A nanobody against baseplate assembly protein J

The only cysteine in the target sequence sits beside a phenylalanine on a β-strand, part of a site made of strands, loops and a helical face. The target was baseplate assembly protein J (GpJ) from Gammaproteobacteria, and the binder was a nanobody. All structures and effects described here were computed, and none was measured in an experiment. Residues are numbered sequentially along each chain, without an antibody numbering scheme.

Target sequence: MRPVADRLTVQSARIVDYEIDAVLYLYPTPEYEPILQDVQARLARYTAEQHRIGRDIVRSAIFAALHAPGVQRVNLKTPAKDMVLDKTQASFCTRSEVIIGGSDE

Starting nanobody: EVQLLESGGGEVQPGGSLRLSCAASGFTVSSYVMSWYRQAPGKQREWVSTILRHGNTFYAESVKGRFTISRDNAKNTLYLQMSSLRAEDTAVYYCARGPDGGFILIGYGFDLVWGQGTLVTVKP

Each mutant was made from, and compared with, the best design so far, called the parent. The starting nanobody had no reliable modelled position on GpJ, so what its residues touched was unknown.

The first mutant carried D100S, removing a negative charge from the binder's CDR3 loop. Predicted binding was about the same, and the parent was kept. The serine made no consistent contact with the target.

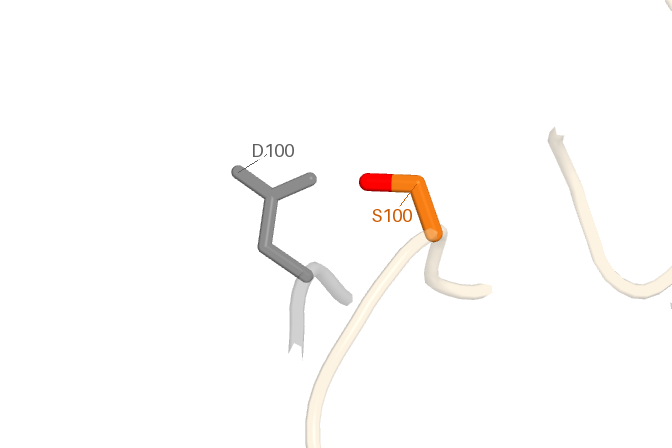
D100S is shown with the old side chain gray and the new one orange; target residues, blue in close-ups, are too distant to appear here. Dashes in these pictures mark polar contacts in a single prediction; the discussion ignores those that don't recur across predictions.

In CDR2, R53Q exchanged a positive arginine for a neutral, polar glutamine. This was expected to reduce affinity. The mutant could not be placed reliably, leaving the lost charge as only a possible cause.

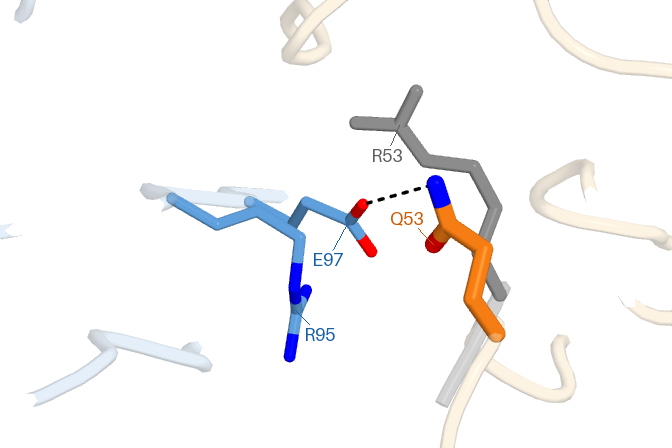
R53Q is shown with target R95 and E97.

F58S replaced an aromatic ring in CDR2 with a small hydroxyl side chain. By the model, this mutant was less likely to bind. Serine offers less surface to bury, though there were no dependable contacts to test that explanation.

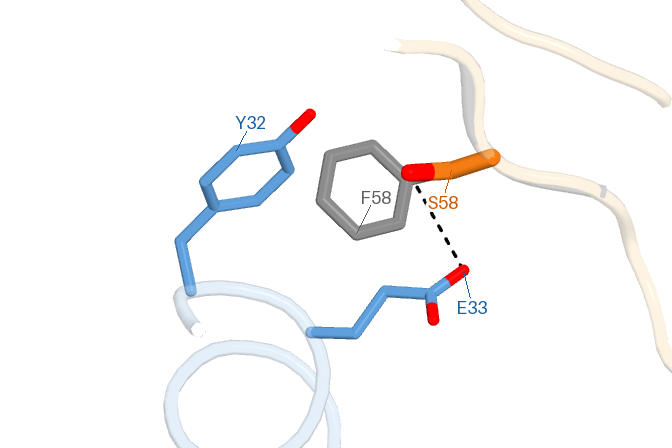
F58S is shown with target Y32 and E33, the old binder overlaid on the new pose.

One mutant combined N56S in CDR2 with F103L and I106R in CDR3, shrinking two side chains and making a hydrophobic one charged. Predicted binding was weaker. The pose stayed uncertain, and the three effects could not be separated.

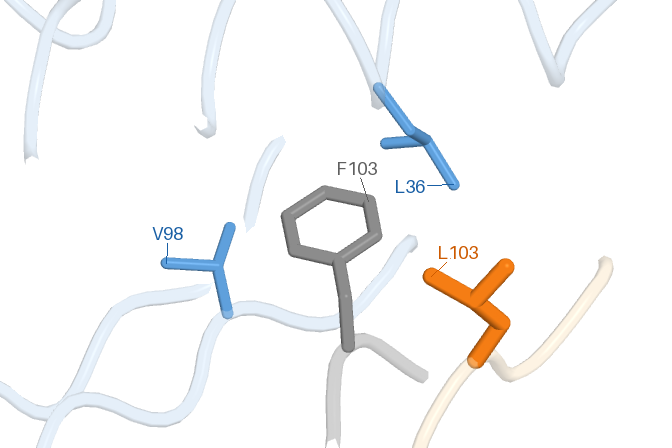
F103L is shown with target L36 and V98, the old binder overlaid on the new pose.

R53P put proline, which restricts the backbone and lacks an amide hydrogen, into CDR2. The substitution was expected to hurt. With no settled pose, either the stiffened loop or the missing arginine could have been responsible.

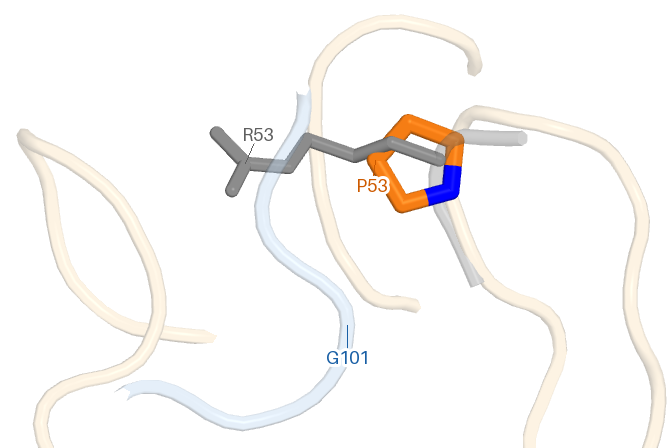
R53P is shown with target G101, the old binder overlaid on the new pose.

R53I placed a branched hydrophobic residue at the same position. It was predicted to diminish binding, and the pose remained unresolved. Three dissimilar replacements had now fared worse, suggesting that arginine itself supplied something useful.

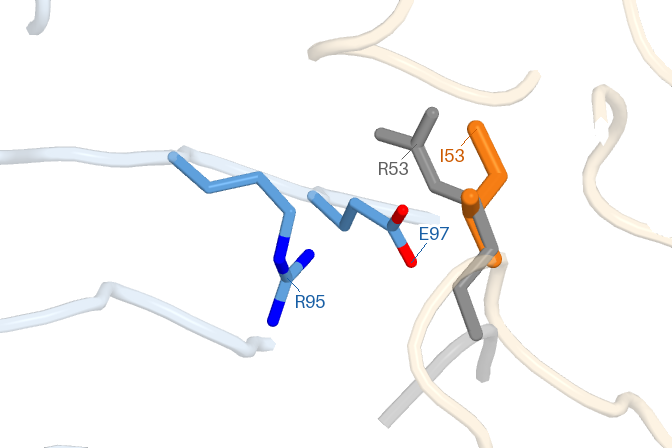
R53I is shown with target R95 and E97.

At the start of CDR2, T50W swapped a small threonine for tryptophan. The model rated this mutant less likely to bind. Crowding was plausible, but no trustworthy structure showed it.

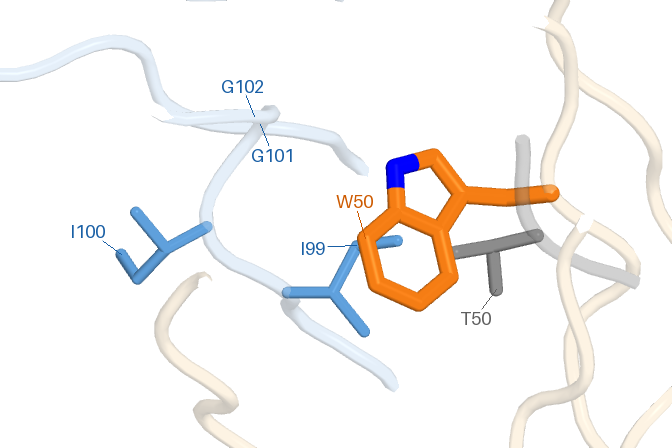
T50W is shown with target I99, I100, G101 and G102.

G109E gave a flexible CDR3 glycine an acidic side chain. Affinity was expected to fall. The binder's placement was too doubtful for contacts to explain why.

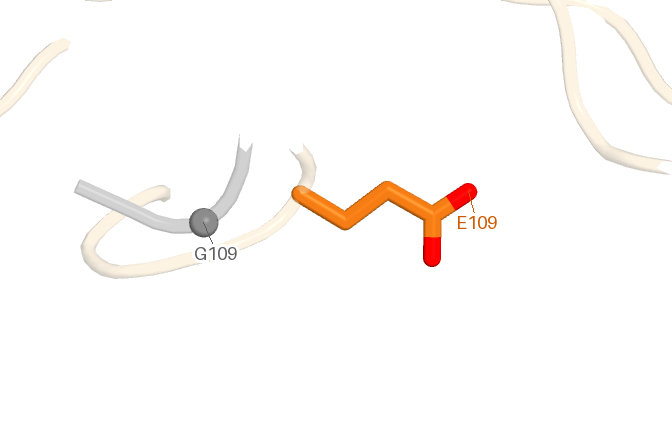
G109E is shown with no target residue near enough to draw.

L105K turned a CDR3 leucine into lysine. Predicted binding weakened. No clear pose emerged, although a charge would be costly if this position needed to lie against nonpolar surface.

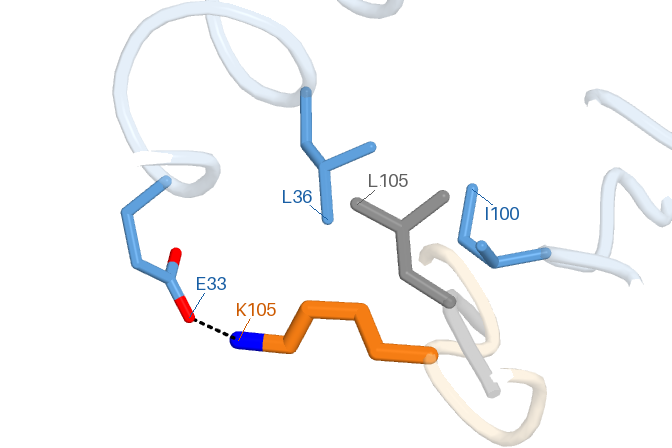
L105K is shown with target E33, L36 and I100, the old binder overlaid on the new pose.

L52Y introduced a hydroxyl-bearing aromatic ring into CDR2. This was expected to hurt, so the starting design remained the parent. The uncertain pose gave no reason for the result.

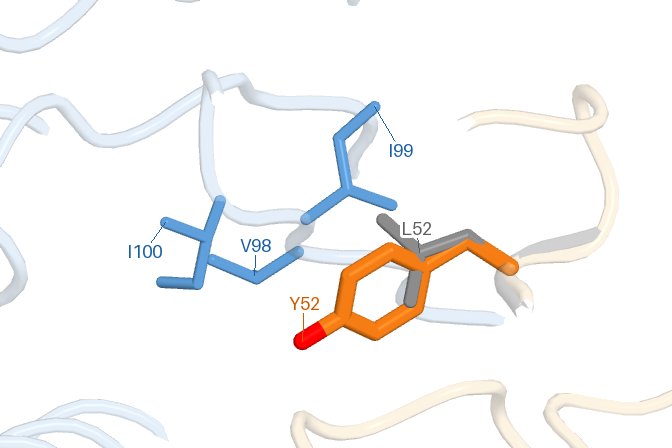
L52Y is shown with target V98, I99 and I100, the old binder overlaid on the new pose.

G102R replaced a CDR3 glycine with a long, charged arginine. It was predicted to boost binding, and the mutant became the parent. The binder now had a defined pose, in which R102 lay against target F92 and T94 and formed a backbone-to-backbone hydrogen bond with target S96. No salt bridge appeared, so the gain may have come from added packing and a less flexible loop that paired more readily with the target strand.

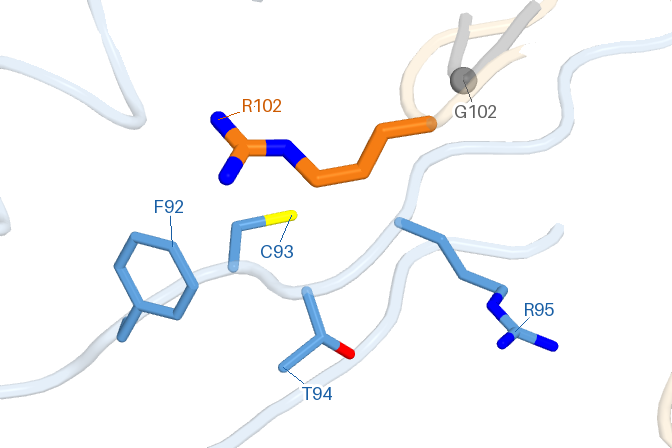
G102R is shown with target F92, C93, T94 and R95.

The next mutant joined L52F and H54S in CDR2 with I106V in CDR3. In the parent, L52 touched target D21, E97 and I99, while H54 packed against and hydrogen-bonded to target E19. Binder I106 rested on target I99 and made backbone hydrogen bonds with V98 and I100. Predicted binding was far stronger, and all three substitutions were carried forward.

F52 kept the leucine's contacts and added target V23, S54 hydrogen-bonded to target D21, and V106 preserved the strand pairing. Elsewhere, binder F58 shifted from target D21 to N75, and binder F110 from target L36 to Y32. The CDR2 changes may have improved the fit across the strands, but this mutant alone could not assign credit. Tyrosine at 52 had fared worse in an earlier parent, so an aromatic ring alone was no sure advantage.

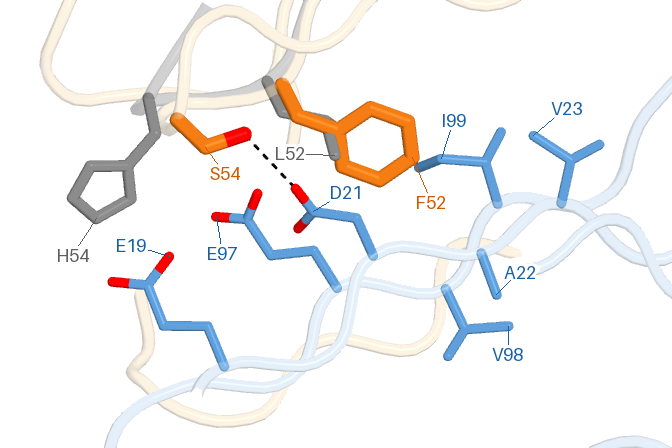
L52F and H54S are shown with target E19, D21, V23, E97, I99 and their neighbours.

S54R put arginine in place of the CDR2 serine that hydrogen-bonded to target D21. The substitution was expected to reduce affinity sharply. R54 packed against target E19 and formed a salt bridge with it, but the bond to D21 was gone, and binder F103 lost contact with target C93 and R95. The long side chain probably fitted poorly where a short one could reach D21, and the new charge pair did not appear to cover the cost.

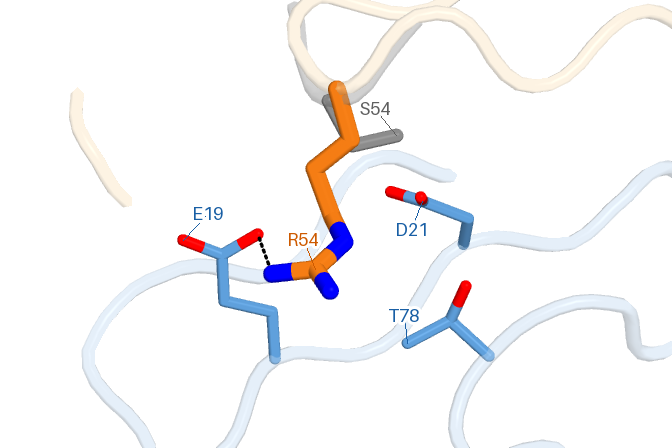
S54R is shown with target E19, D21 and T78.

Y108R changed a CDR3 tyrosine that leaned on target Y32. Predicted binding was essentially unchanged, and the parent stayed. R108 touched target Y32, I100 and D104, made a salt bridge with D104 and hydrogen-bonded to the backbone of S103, while binder F52 lost target V23. The cost of ordering arginine and stripping water from it may have cancelled the new interactions.

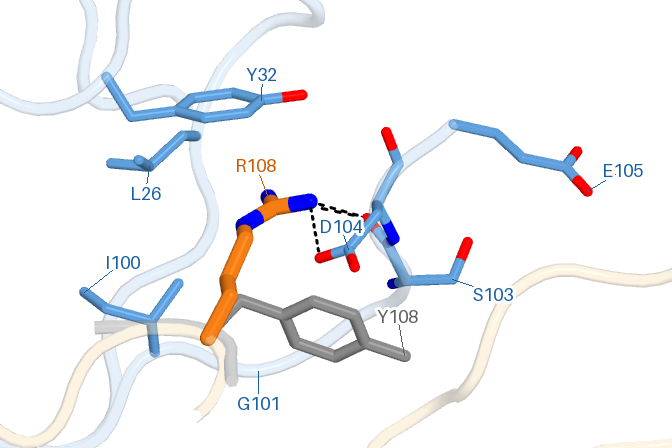
Y108R is shown with target Y32, I100, S103, D104 and nearby residues.

V106I restored isoleucine where the binder's valine lay on target I99 and shared backbone hydrogen bonds with V98 and I100. This was expected to enhance affinity, and the mutant became the parent. I106 had the same partners, but binder F58 gained target D21 and binder R102 gained target R95, while binder F52 lost target V23. The extra carbon may have improved packing on I99. The result also suggested that the earlier triple mutant owed its gain to one or both CDR2 substitutions.

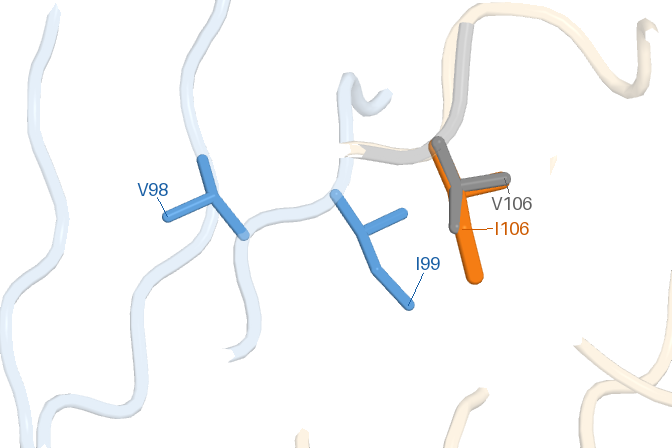
V106I is shown with target V98 and I99.

S54N, F103L and Y108P were then made together. In this parent, S54 bonded to target D21, F103 lay against target C93, R95 and S96, and Y108 spread over target L26, Y32, I100, G102, S103 and D104. By the model, the mutant was far less likely to bind.

N54 hydrogen-bonded to both target E19 and D21, but L103 kept only target S96 and P108 merely grazed target Y32. Binder R102 traded packing on target R95 for a hydrogen bond to the C93 backbone, and binder F110 gained target L36. Losing two broadly packed rings was a likely cause, though no substitution was isolated.

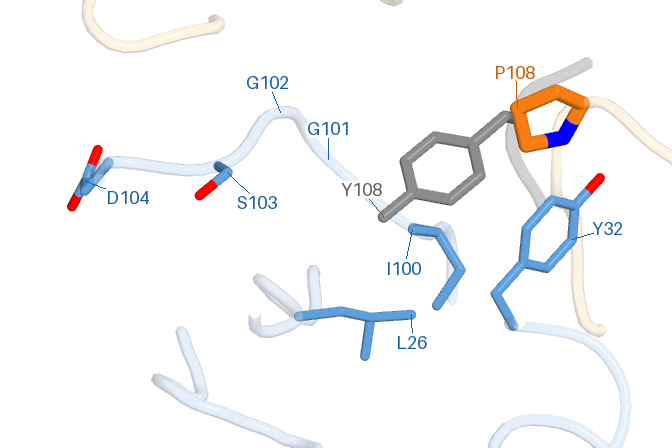
Y108P is shown with target L26, Y32 and I100 through D104.

G107I added a branched side chain at a CDR3 glycine that only brushed target L36 and I100. It was predicted to diminish binding. I107 packed against target I99 and made backbone bonds with V98 and I100, the role that I106 held in the parent. The backbone bond to target S96 passed from binder R102 to F103, and both lost target R95, while F103 gained target F92 and binder I104 gained target L43. The loop appeared to have slipped by one residue, perhaps because the original alignment left no room for isoleucine.

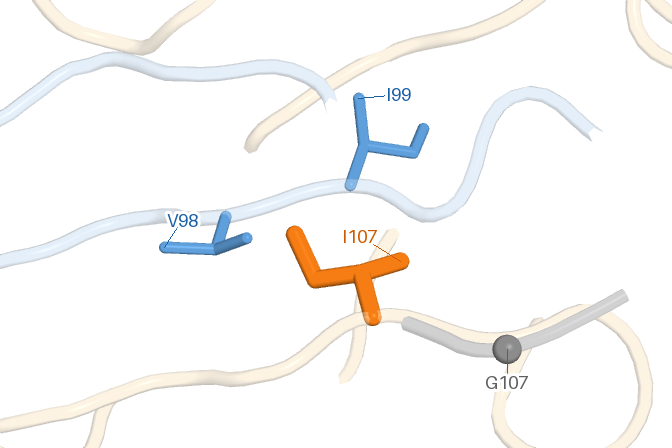
G107I is shown with target V98 and I99, the old binder overlaid on the new pose.

F52I, F58L and Y108S replaced three of the binder's aromatic residues. F52 had touched target D21, E97 and I99, F58 had covered target D21, A22, V23, N75 and K77, and Y108 had occupied the patch around target Y32 and I100. Predicted binding was much weaker.

I52 no longer reached target I99, L58 retained only target V23 and K77, and S108 had no lasting contact. Framework W47 gained target I99, but the hydrogen bonds from binder R53 to target E97, and from binder S54 and N56 to target D21, disappeared. The rings may together have supplied packing and held the polar groups in place, although their separate shares were unknown.

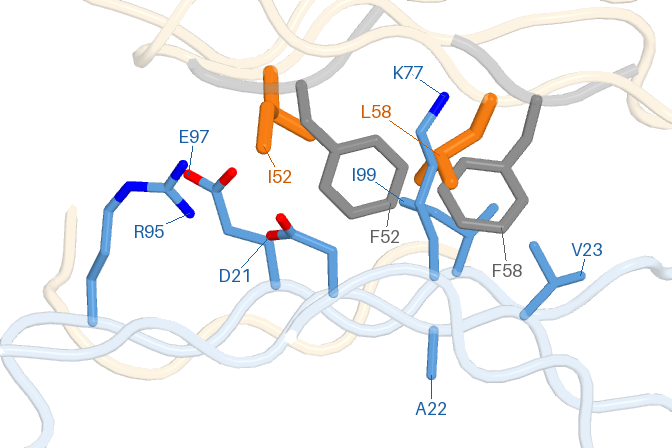
F58L and F52I are shown with target D21, A22, V23, K77, R95, E97 and I99.

The best design overall was the parent produced by V106I. It differed from the start by L52F, H54S and G102R, had a confidently modelled interface, and was predicted to bind far more strongly.

Final nanobody: EVQLLESGGGEVQPGGSLRLSCAASGFTVSSYVMSWYRQAPGKQREWVSTIFRSGNTFYAESVKGRFTISRDNAKNTLYLQMSSLRAEDTAVYYCARGPDGRFILIGYGFDLVWGQGTLVTVKP

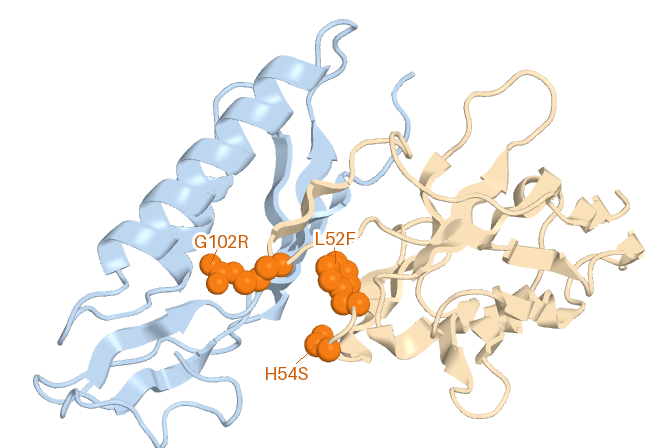
The whole final complex is shown with the target pale blue, the binder pale orange and the side chains that differ from the start as orange spheres.

Against this target, the predictions favored a CDR3 that paired with the strand from S96 to I100, through the backbones of binder R102, I104 and I106. Arginine was preferred to glycine at 102, and isoleucine to valine at 106. Hydrophobic and aromatic side chains flanked the pairing: binder F103 lay by the target's cysteine, L105 met target L36, V39, Q40 and V98, and Y108 covered the patch at target Y32, where arginine did about as well.

In CDR2, the favored design had phenylalanines at 52 and 58 lying across the target strands, with the short polar side chains of S54 and N56 bonding to target D21. Binder R53 formed a salt bridge with target E97 despite the like charge of target R95 nearby, which may explain why each replacement fared worse. Binder V33 and T50 added packing on target E97 and I99 respectively, and framework Q44 and W47 reached the target's C-terminal loop.

The predictions disfavored tryptophan at binder position 50, tyrosine at 52, arginine at 54, lysine at 105, the side chains tried at glycines 107 and 109, and removing several interface rings at once. Overall they favored keeping the strand pairing aligned and closely packed, and an added salt bridge was not enough to improve on that.